# Shaping a minibinder against a phosphopantetheinyl transferase domain

The starting design is a 79-residue minibinder that lays one strand alongside a strand of its target and rests its second helix across the neighbouring sheet. The target is a 4'-phosphopantetheinyl transferase domain-containing protein from a hydrothermal vent metagenome.

Target sequence: MIQGLGIAVVDLPRFREVMDRRGERFLGRIFTKGEIEYCLTQRRPADHFGARYCAKLSYMKARGVFVPFKKIEVVRDAVGRPALKVLGYDETEVSVTMSHDGDIALAETLIITE

Starting binder: DDFEELMSAVKELAKAYGIRVFFDITDVKNSPRAIRKIAENTFELLANANPGVDVESPEFKRHFDKIERIAERALRRES

In silico complex, binder last:
């Protein structure tokens, strides 16, 4: 039985403004060191940070509970697709998509339980 | 409003498959681009996820055609 679908969308110019204003302290509260290292190597880091922020929010929405942001890590699977690694939770039936396009980033998480 | 109508249609589709939908769309202006991306990502996620959703079924197509029409209408209205 499929349990939940979470959807999150963020305005990237606003997200970038918060990142620029709050600096490394903000990034360190939301993202793991691995996520920060990955995003900072990208051509447009804020797009990738924004998408990951959405992915974590969409997971919480799909799960129906708050989970501290740093316990959720966006990783890549063996074929390069996004996946979630959640400390203290079984992720076997969690699927995530992330995208960014122009001024938006968004993510959706589908959680299936039987 | 187009966002409200889209999200209602997504919830109707999800309800047919026992899926509860939750969303956090804050501080994003009504955007045909966002609406279209939600429709695309929802399809991709359901199509590639669990065998509990048959995206080729007439039931799924009927629900998803509604979502696509909302997205197309939003695009036409922006310009």
């Amino acid at each position: 039985m499929i349990q939940g679908l979470g959807i999150a969308v963020v305005d990237l110019p606003r997200f970038r403004e918060v990142m620029d204003r709050r600096g490394e302290r903000f990034l360190g509260r939301i993202f793991t060191k691995g996520e920060i290292e990955y995003c900072l190597t990208q051509r447009r880091p804020a797009d990738h940070f924004g998408a990951r922020y959405c992915a974590k929010l969409s997971y919480m929405k799909a799960r129906g509970v708050f989970v501290p942001f740093k316990k959720i890590e966006v990783v890549r699977d063996a074929v390069g697709r996004p996946a979630l690694k959640v400390l203290g939770y079984d992720e076997t039936e969690v699927s995530v998509t992330m995208s960014h396009d122009g001024d938006i980033a968004l993510a959706e998480t589908l959680i299936i339980t039987e | 409003d187009d966002f409200e109508e889209l999200m209602s249609a997504v919830k109707e589709l999800a309800k047919a498959y026992g899926i509860r939908v939750f969303f956090d769309i804050t501080d994003v202006k009504n955007s045909p681009r966002a609406i279209r991306k939600i429709a695309e990502n929802t399809f991709e996620l359901l199509a590639n996820a669990n065998p509990g959703v048959d995206v080729e079924s007439p039931e799924f197509k009927r629900h998803f055609d509604k979502i696509e029409r909302i997205a197309e209408r939003a695009l036409r209205r922006e310009s």

Binder Arg20, Phe22 and Asp24 pair backbones with the target between Gln3 and Val9, while the helix reaches from target Asp101 to Leu110. Every structure and every effect on binding here is a computational call, not a measurement.

Each round edits the current lead, the best binder so far. Residues belong to the binder unless marked as the target's.

## The paired strand and its surroundings

Q: Round 1 makes M7F/Y17R/R20Y/K37Q. Met7 grazes target Ile7, Tyr17 has no lasting contact, Arg20 pairs with target Gln3 and Leu5, and Lys37 rests on target Asp101 and Leu106. Where does the variant land relative to the starting design?

A: Far below it in predicted binding. No reliable bound arrangement emerges, and no single edit can be blamed.

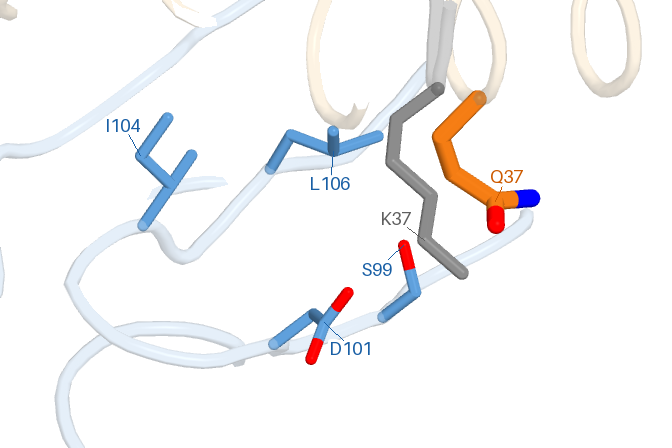
K37Q beside target Ser99, Asp101, Ile104 and Leu106, with the old side chain gray, the new one orange and target residues blue. Dashes in these pictures mark polar contacts in a single prediction; only those that persist from model to model count as bonds in the text.

Q: Round 2 makes D27R in a loop, where Asp27 forms a salt bridge with target Arg14. Does it undermine what the current lead does well?

A: Yes, predicted binding weakens. Arg27 only brushes target Asp11. The charge reversal probably costs a useful attraction to target Arg14.

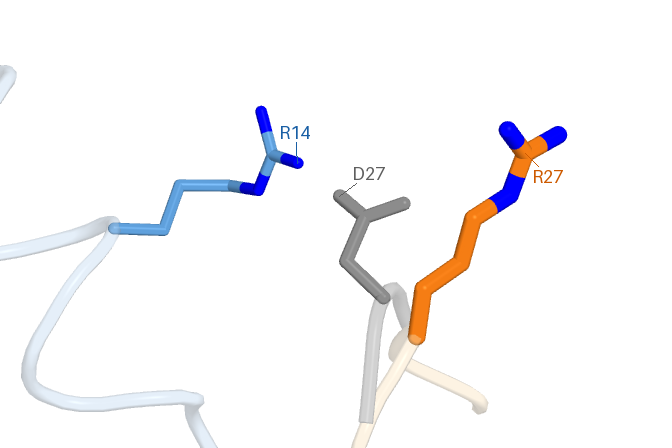
D27R with target Arg14.

Q: Round 3 makes V10A/E44D/L45A/L46F. Helix residue Leu45 covers target Ser95 to Thr97 and Glu108 to Leu110, while Val10, Glu44 and Leu46 skim target Ile7, Thr97 and Leu110, respectively. Is recognition compromised?

A: Yes, severely in the prediction, which cannot place the binder with confidence. Shrinking the well-connected Leu45 is a plausible cause, though it is not tested alone.

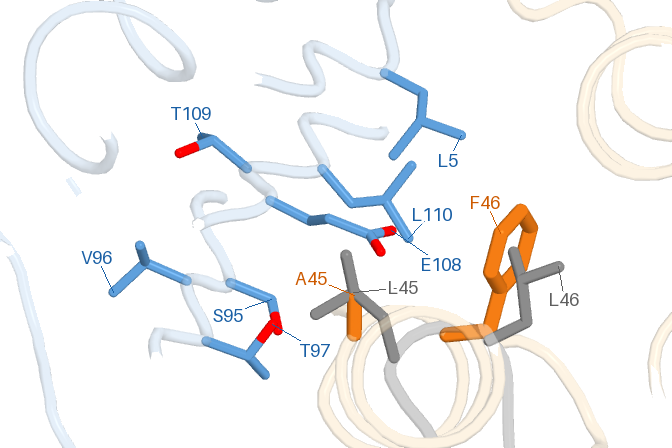
L45A and L46F near target Thr97, Glu108 and Leu110.

Q: Round 4 makes V21W on the strand, where Val21 lies against target Leu5. Is this predicted to improve on the current lead?

A: No, it is a large step backward, with no dependable placement on the target. Tryptophan may be too bulky to let the strands pair.

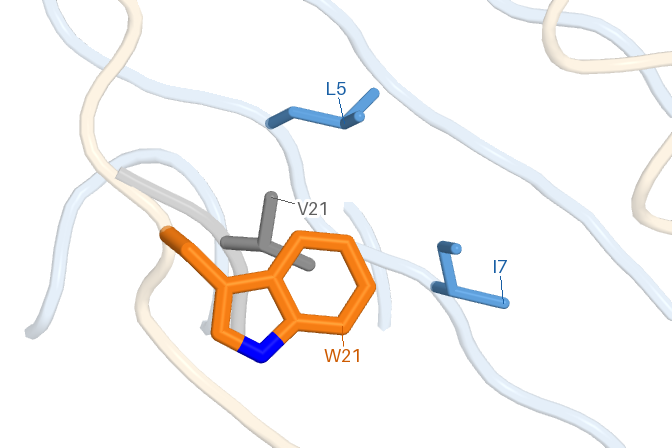
V21W with target Leu5 and Ile7.

## The helix across the sheet

Q: Round 5 makes R33Y in the second helix, where Arg33 leans on target Asp101. Where does the variant land relative to the current lead?

A: Far below it, as modelled, and its position on the target becomes uncertain. This acidic spot probably prefers a flexible, positive side chain to a neutral ring.

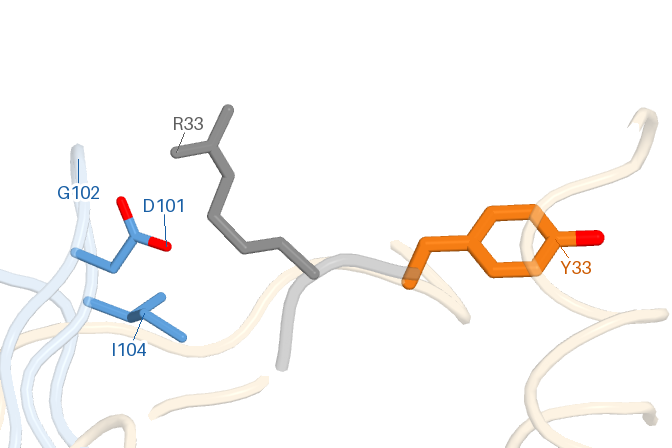
R33Y, laid onto the earlier design's pose, with target Asp101, Gly102 and Ile104.

Q: Round 6 makes N41H. Helix residue Asn41 hydrogen-bonds to target Ser99 and touches target Glu108. Does the edit undermine the current lead's fit?

A: No, predicted binding improves, and N41H is carried forward. His41 keeps both contacts, adds a hydrogen bond to target Thr97 and packs against target Leu106. Its ring offers polar atoms and a flat face, which likely suits this mixture of hydroxyl and hydrophobic groups.

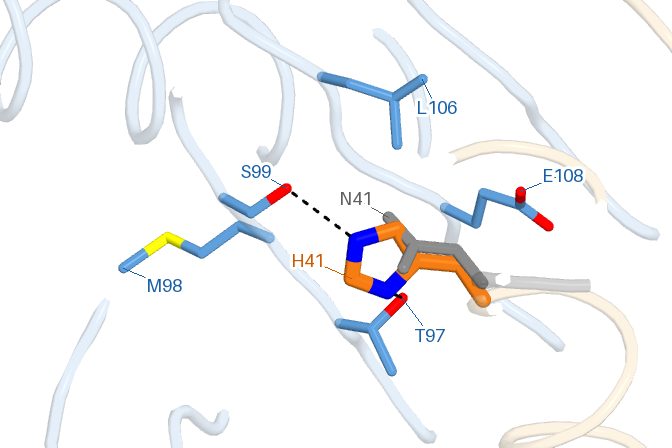
N41H among target Thr97, Ser99, Leu106 and Glu108.

Q: Round 7 makes I19W/F22M/L45S/A49V. Loop residue Ile19 contacts target Gln3 to Leu5 and Leu110, and Phe22 lies against target Lys61. Leu45 covers the sheet, and Ala49 grazes target Leu110 and Ile112. Is recognition compromised?

A: Yes, predicted recognition falls sharply. Trp19 holds no steady contact, and Ser45 retains only target Leu110. Met22 keeps the old contacts and Val49 fits closer to its neighbours, so lost packing at positions 19 and 45 seems the likelier cause.

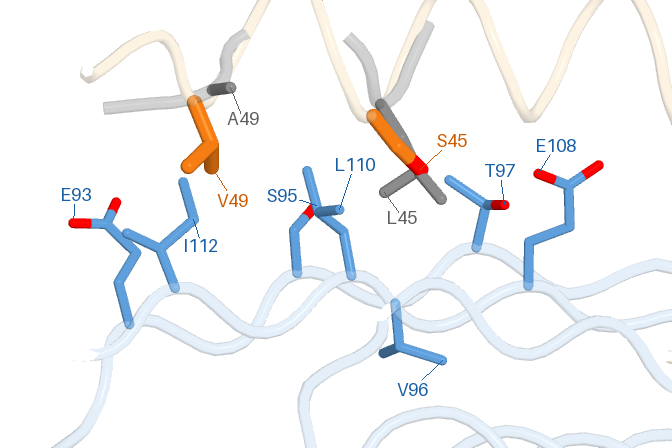
L45S and A49V near target Ser95, Thr97, Leu110 and Ile112.

Q: Round 8 makes N50K in the loop after the helix, where Asn50 lightly touches target Glu93 and Ile112. Is an improvement predicted?

A: No, the two are roughly equal, and the edit is not kept. Lys50 settles against target Ile112, a peripheral contact that apparently adds little.

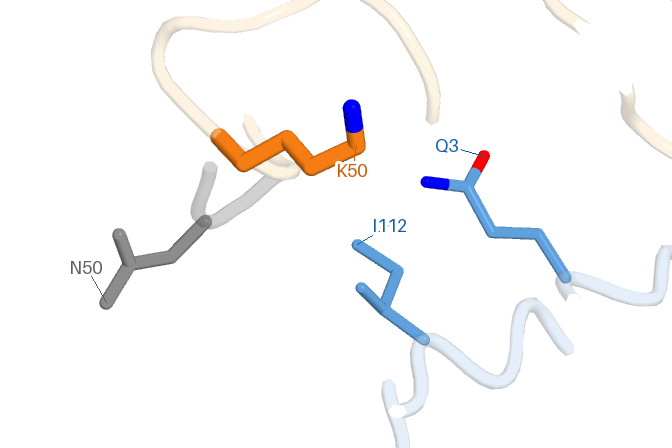
N50K with target Gln3 and Ile112.

Q: Round 9 makes R20K/H41K/T42L/N50G. Arg20 pairs with target Gln3 and Leu5, His41 hydrogen-bonds to target Thr97 and Ser99, Thr42 bonds to target Glu108, and Asn50 makes only glancing contacts. Where does the variant land?

A: Below the current lead in predicted binding. Lys20 loses the pairing with target Gln3, Lys41 loses both hydrogen bonds, and Gly50 has no lasting partner. Leu42 touches target Leu5 and bonds to target Glu108 through its backbone. The missing hydrogen bonds may explain the decline, but the edits cannot be separated.

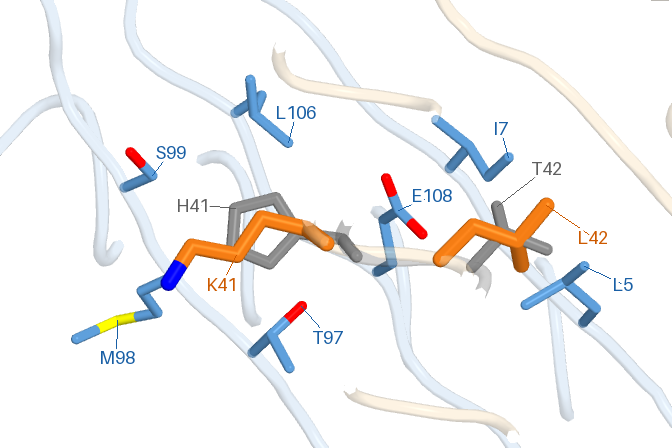
H41K and T42L near target Leu5, Thr97, Ser99 and Glu108.

## Around the target's Ile7 and Val9

Q: Round 10 makes F23L/D24Q/D27S/E44Q. Phe23 contacts target Ile7, Asp24 touches target Ala8 and Lys61, Asp27 bridges to target Arg14, and Glu44 rests on target Thr97. Does this set undermine the current lead?

A: Yes, binding is expected to weaken. Leu23 keeps its contact and Gln24 gains a hydrogen bond to target Lys61, but Ser27 loses the salt bridge and Gln44 loosens. Given round 2, the salt bridge is a reasonable suspect.

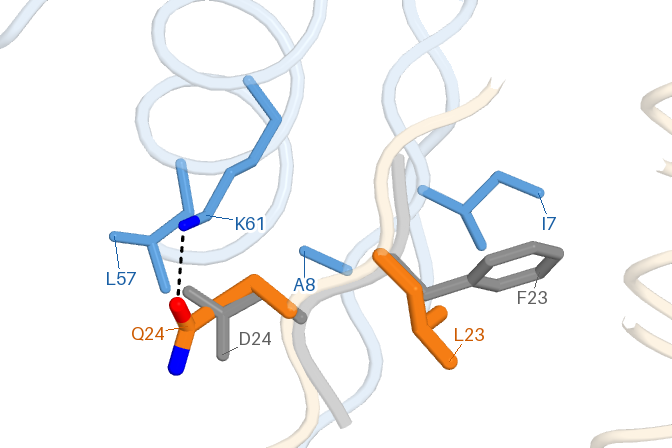
D24Q and F23L with target Ile7, Ala8, Leu57 and Lys61.

Q: Round 11 makes G18K/F23I/V28M/R33H. Gly18 skims target Gln3, Phe23 sits on target Ile7, loop residue Val28 spans target Val9 to Asp11, and Arg33 forms a salt bridge with target Asp101. Is recognition compromised?

A: Yes, heavily, according to the prediction. Ile23 scarcely reaches its partner, Met28 retains only target Val9, and His33 trades the salt bridge for a hydrogen bond. Asp24 and Ile25 also lose their hold on target Val9, suggesting that this end of the strand peels away.

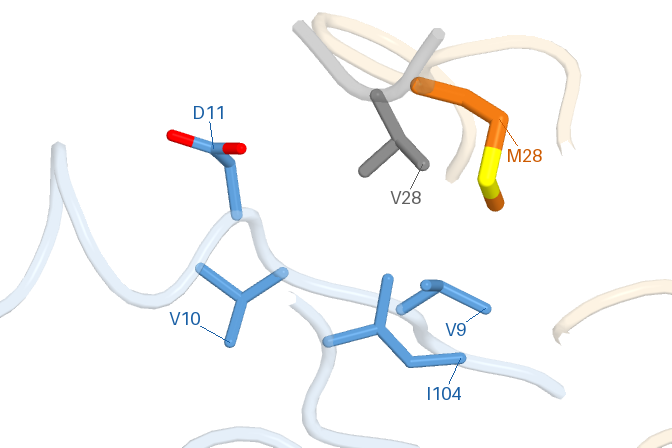
V28M with target Val9, Val10, Asp11 and Ile104.

Q: Round 12 makes I38V in the second helix, where Ile38 nestles against target Ile7 and Leu106. Is the variant predicted to be an improvement?

A: No, it is a large step backward. Val38 touches the same two residues, so the contacts do not explain the size of the drop. Perhaps losing one carbon leaves this hydrophobic spot underfilled.

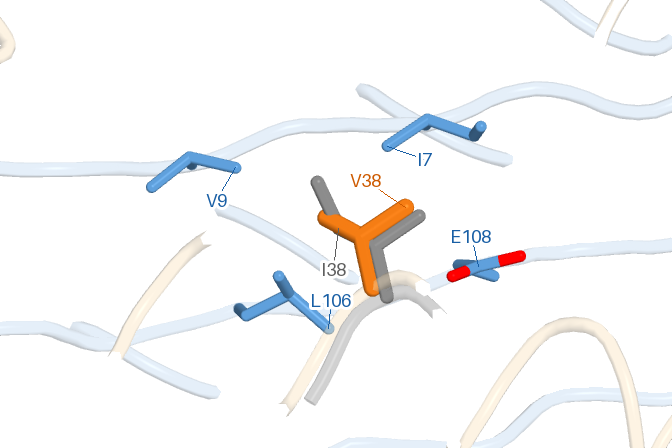
I38V among target Ile7, Val9, Leu106 and Glu108.

## The sheet face and the strand edge

Q: Round 13 makes L45I. Leu45 lies over target Ser95, Val96, Thr97, Glu108 and Leu110. Where does the variant land relative to the current lead?

A: Above it in predicted binding, so L45I is kept. Ile45 covers nearly the same patch, exchanging target Val96 for Thr109, while Arg33 and Lys37 now reach target Ile104. The different branching may seat the helix better while preserving hydrophobic bulk.

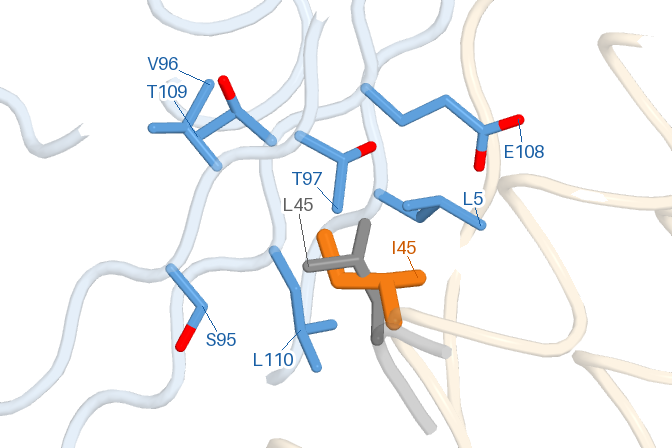
L45I over target Ser95 to Thr97 and Glu108 to Leu110.

Q: Round 14 makes F22D/D24A. Phe22 and Asp24 both take part in strand pairing, and both touch target Lys61. Does the change undermine what the current lead does well?

A: No, it is predicted to build on it, and both edits stay. With the pairing intact, Asp22 forms a salt bridge with target Lys61, Ala24 adds contact with target Leu57, and Arg20 bonds to the backbone of target Lys61 and Ala62. The negative charge may be better placed at position 22, although neither edit is tested alone.

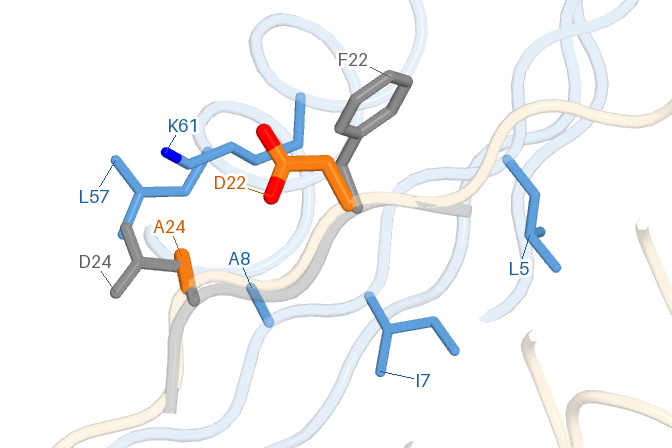
F22D and D24A near target Ala8, Leu57 and Lys61.

Q: Round 15 makes F3L/T26L/T42L/N48R. Phe3 and Asn48 have no stable target partners, Thr26 grazes target Val9 at the strand's end, and Thr42 bonds to target Glu108 through both side chain and backbone. Is recognition compromised?

A: No, predicted recognition improves, and all four edits are carried forward. Leu26 pairs backbones with target Val9 and Asp11 and packs against target Val10. Leu42 keeps only the backbone bond, and Arg48 meets target Arg81 despite their like charges. Longer strand pairing is a plausible benefit, but the gain belongs to the whole set.

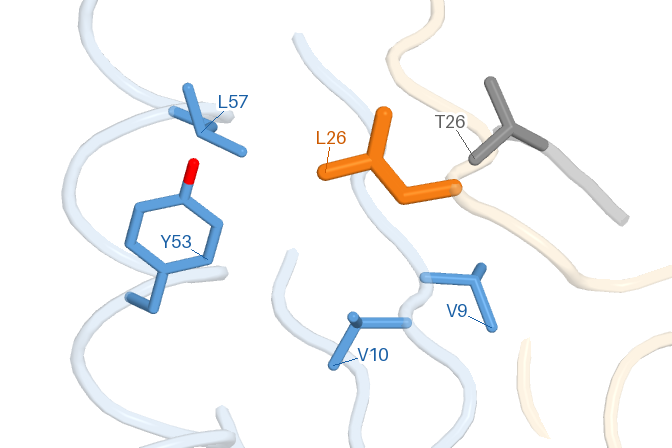
T26L with target Val9, Val10, Tyr53 and Leu57.

## The acidic loop, the sheet and the outer surface

Q: Round 16 makes R33K/G52L. Arg33 now touches target Asp101 and Ile104 and bridges to target Asp103, while loop residue Gly52 has no regular contact. Is an improvement predicted?

A: No, the result is about even, and the current lead stays. Lys33 bridges to target Asp101 as Arg36 loses its own bridge there. Leu52 reaches target Met1, Ile2 and Ile112 as Asn50 loses contacts. The gains and losses may cancel.

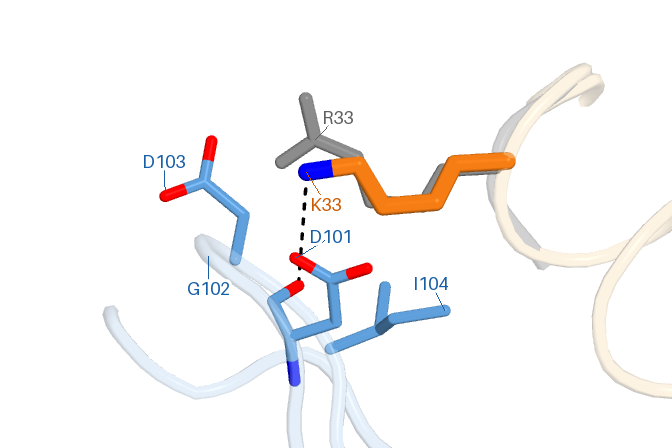
R33K beside target Asp101, Gly102, Asp103 and Ile104.

Q: Round 17 makes R20Y/L26E/L42I/I45T. Arg20 bonds to the backbone of target Lys61 and Ala62, Leu26 rests on target Val10, Leu42 bonds to target Glu108, and Ile45 covers the sheet. Where does the variant land?

A: Far below the current lead in predicted binding. Strand pairing survives, but Tyr20 loses those two bonds, and Thr45 packs only against target Leu110. Glu26 and Thr45 gain hydrogen bonds to target Tyr53 and Glu108, respectively, and Ile42 touches target Ile7. These gains apparently cannot offset the losses, which include the salt bridges from Arg36 and Lys37 to target Asp101.

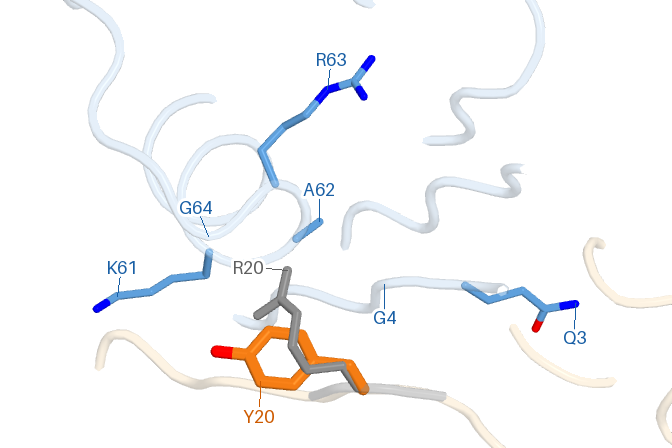
R20Y near target Gln3, Lys61 and Ala62.

Q: Round 18 makes K11R in the first helix, where Lys11 has no sustained target contact. Does it undermine the current lead?

A: No, predicted binding keeps pace, though the edit is not kept. Arg11 also finds no steady partner, which probably explains why this conservative swap matters little.

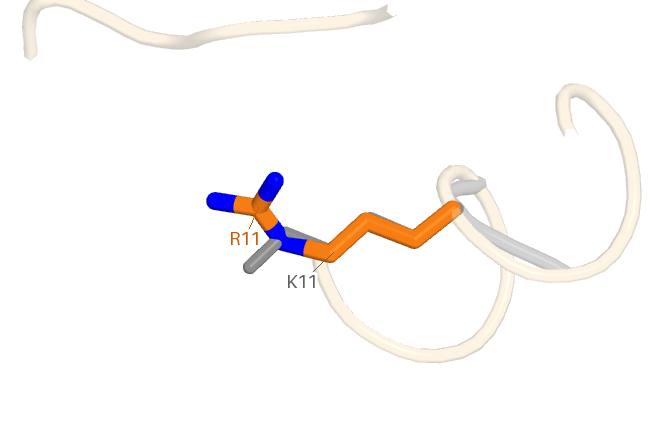
K11R, with no target residue close enough to be drawn.

## The whole interface

The best design is the one from round 15, carrying F3L/F22D/D24A/T26L/N41H/T42L/L45I/N48R. It is predicted to bind far better than the start, with a confidently modelled interface.

Final binder: DDLEELMSAVKELAKAYGIRVDFAILDVKNSPRAIRKIAEHLFEILARANPGVDVESPEFKRHFDKIERIAERALRRES

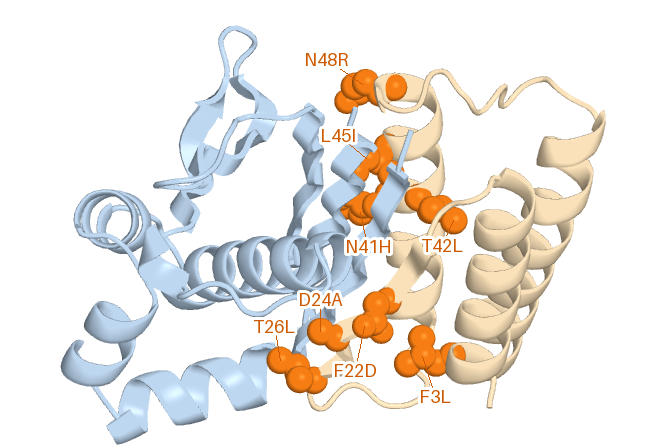
The final complex, with the target pale blue, the binder pale orange and side chains that differ from the start as orange spheres.

The predictions favor a binder strand whose positions 20, 22, 24 and 26 pair backbones with the target from Gln3 to Asp11. The best combination has arginine at 20 reaching the target's helix backbone, aspartate at 22 beside target Lys61, alanine at 24 and leucine at 26. Between them, hydrophobic Val21, Phe23 and Ile25 meet target Leu5, Ile7 and Val9.

On the helix, they favor arginine or lysine at 33 near the target's acidic Asp101 and Asp103, isoleucine at 38, histidine at 41 for target Thr97 and Ser99, and a sizeable hydrophobic side chain at 45, preferably isoleucine. Loop position 27 does best as aspartate near target Arg14.

Single edits argue against tryptophan at 21, arginine at 27, tyrosine at 33 and valine at 38. Small or polar residues at 45 and tyrosine at 20 also accompany large predicted losses, though they appear only in combination with other edits.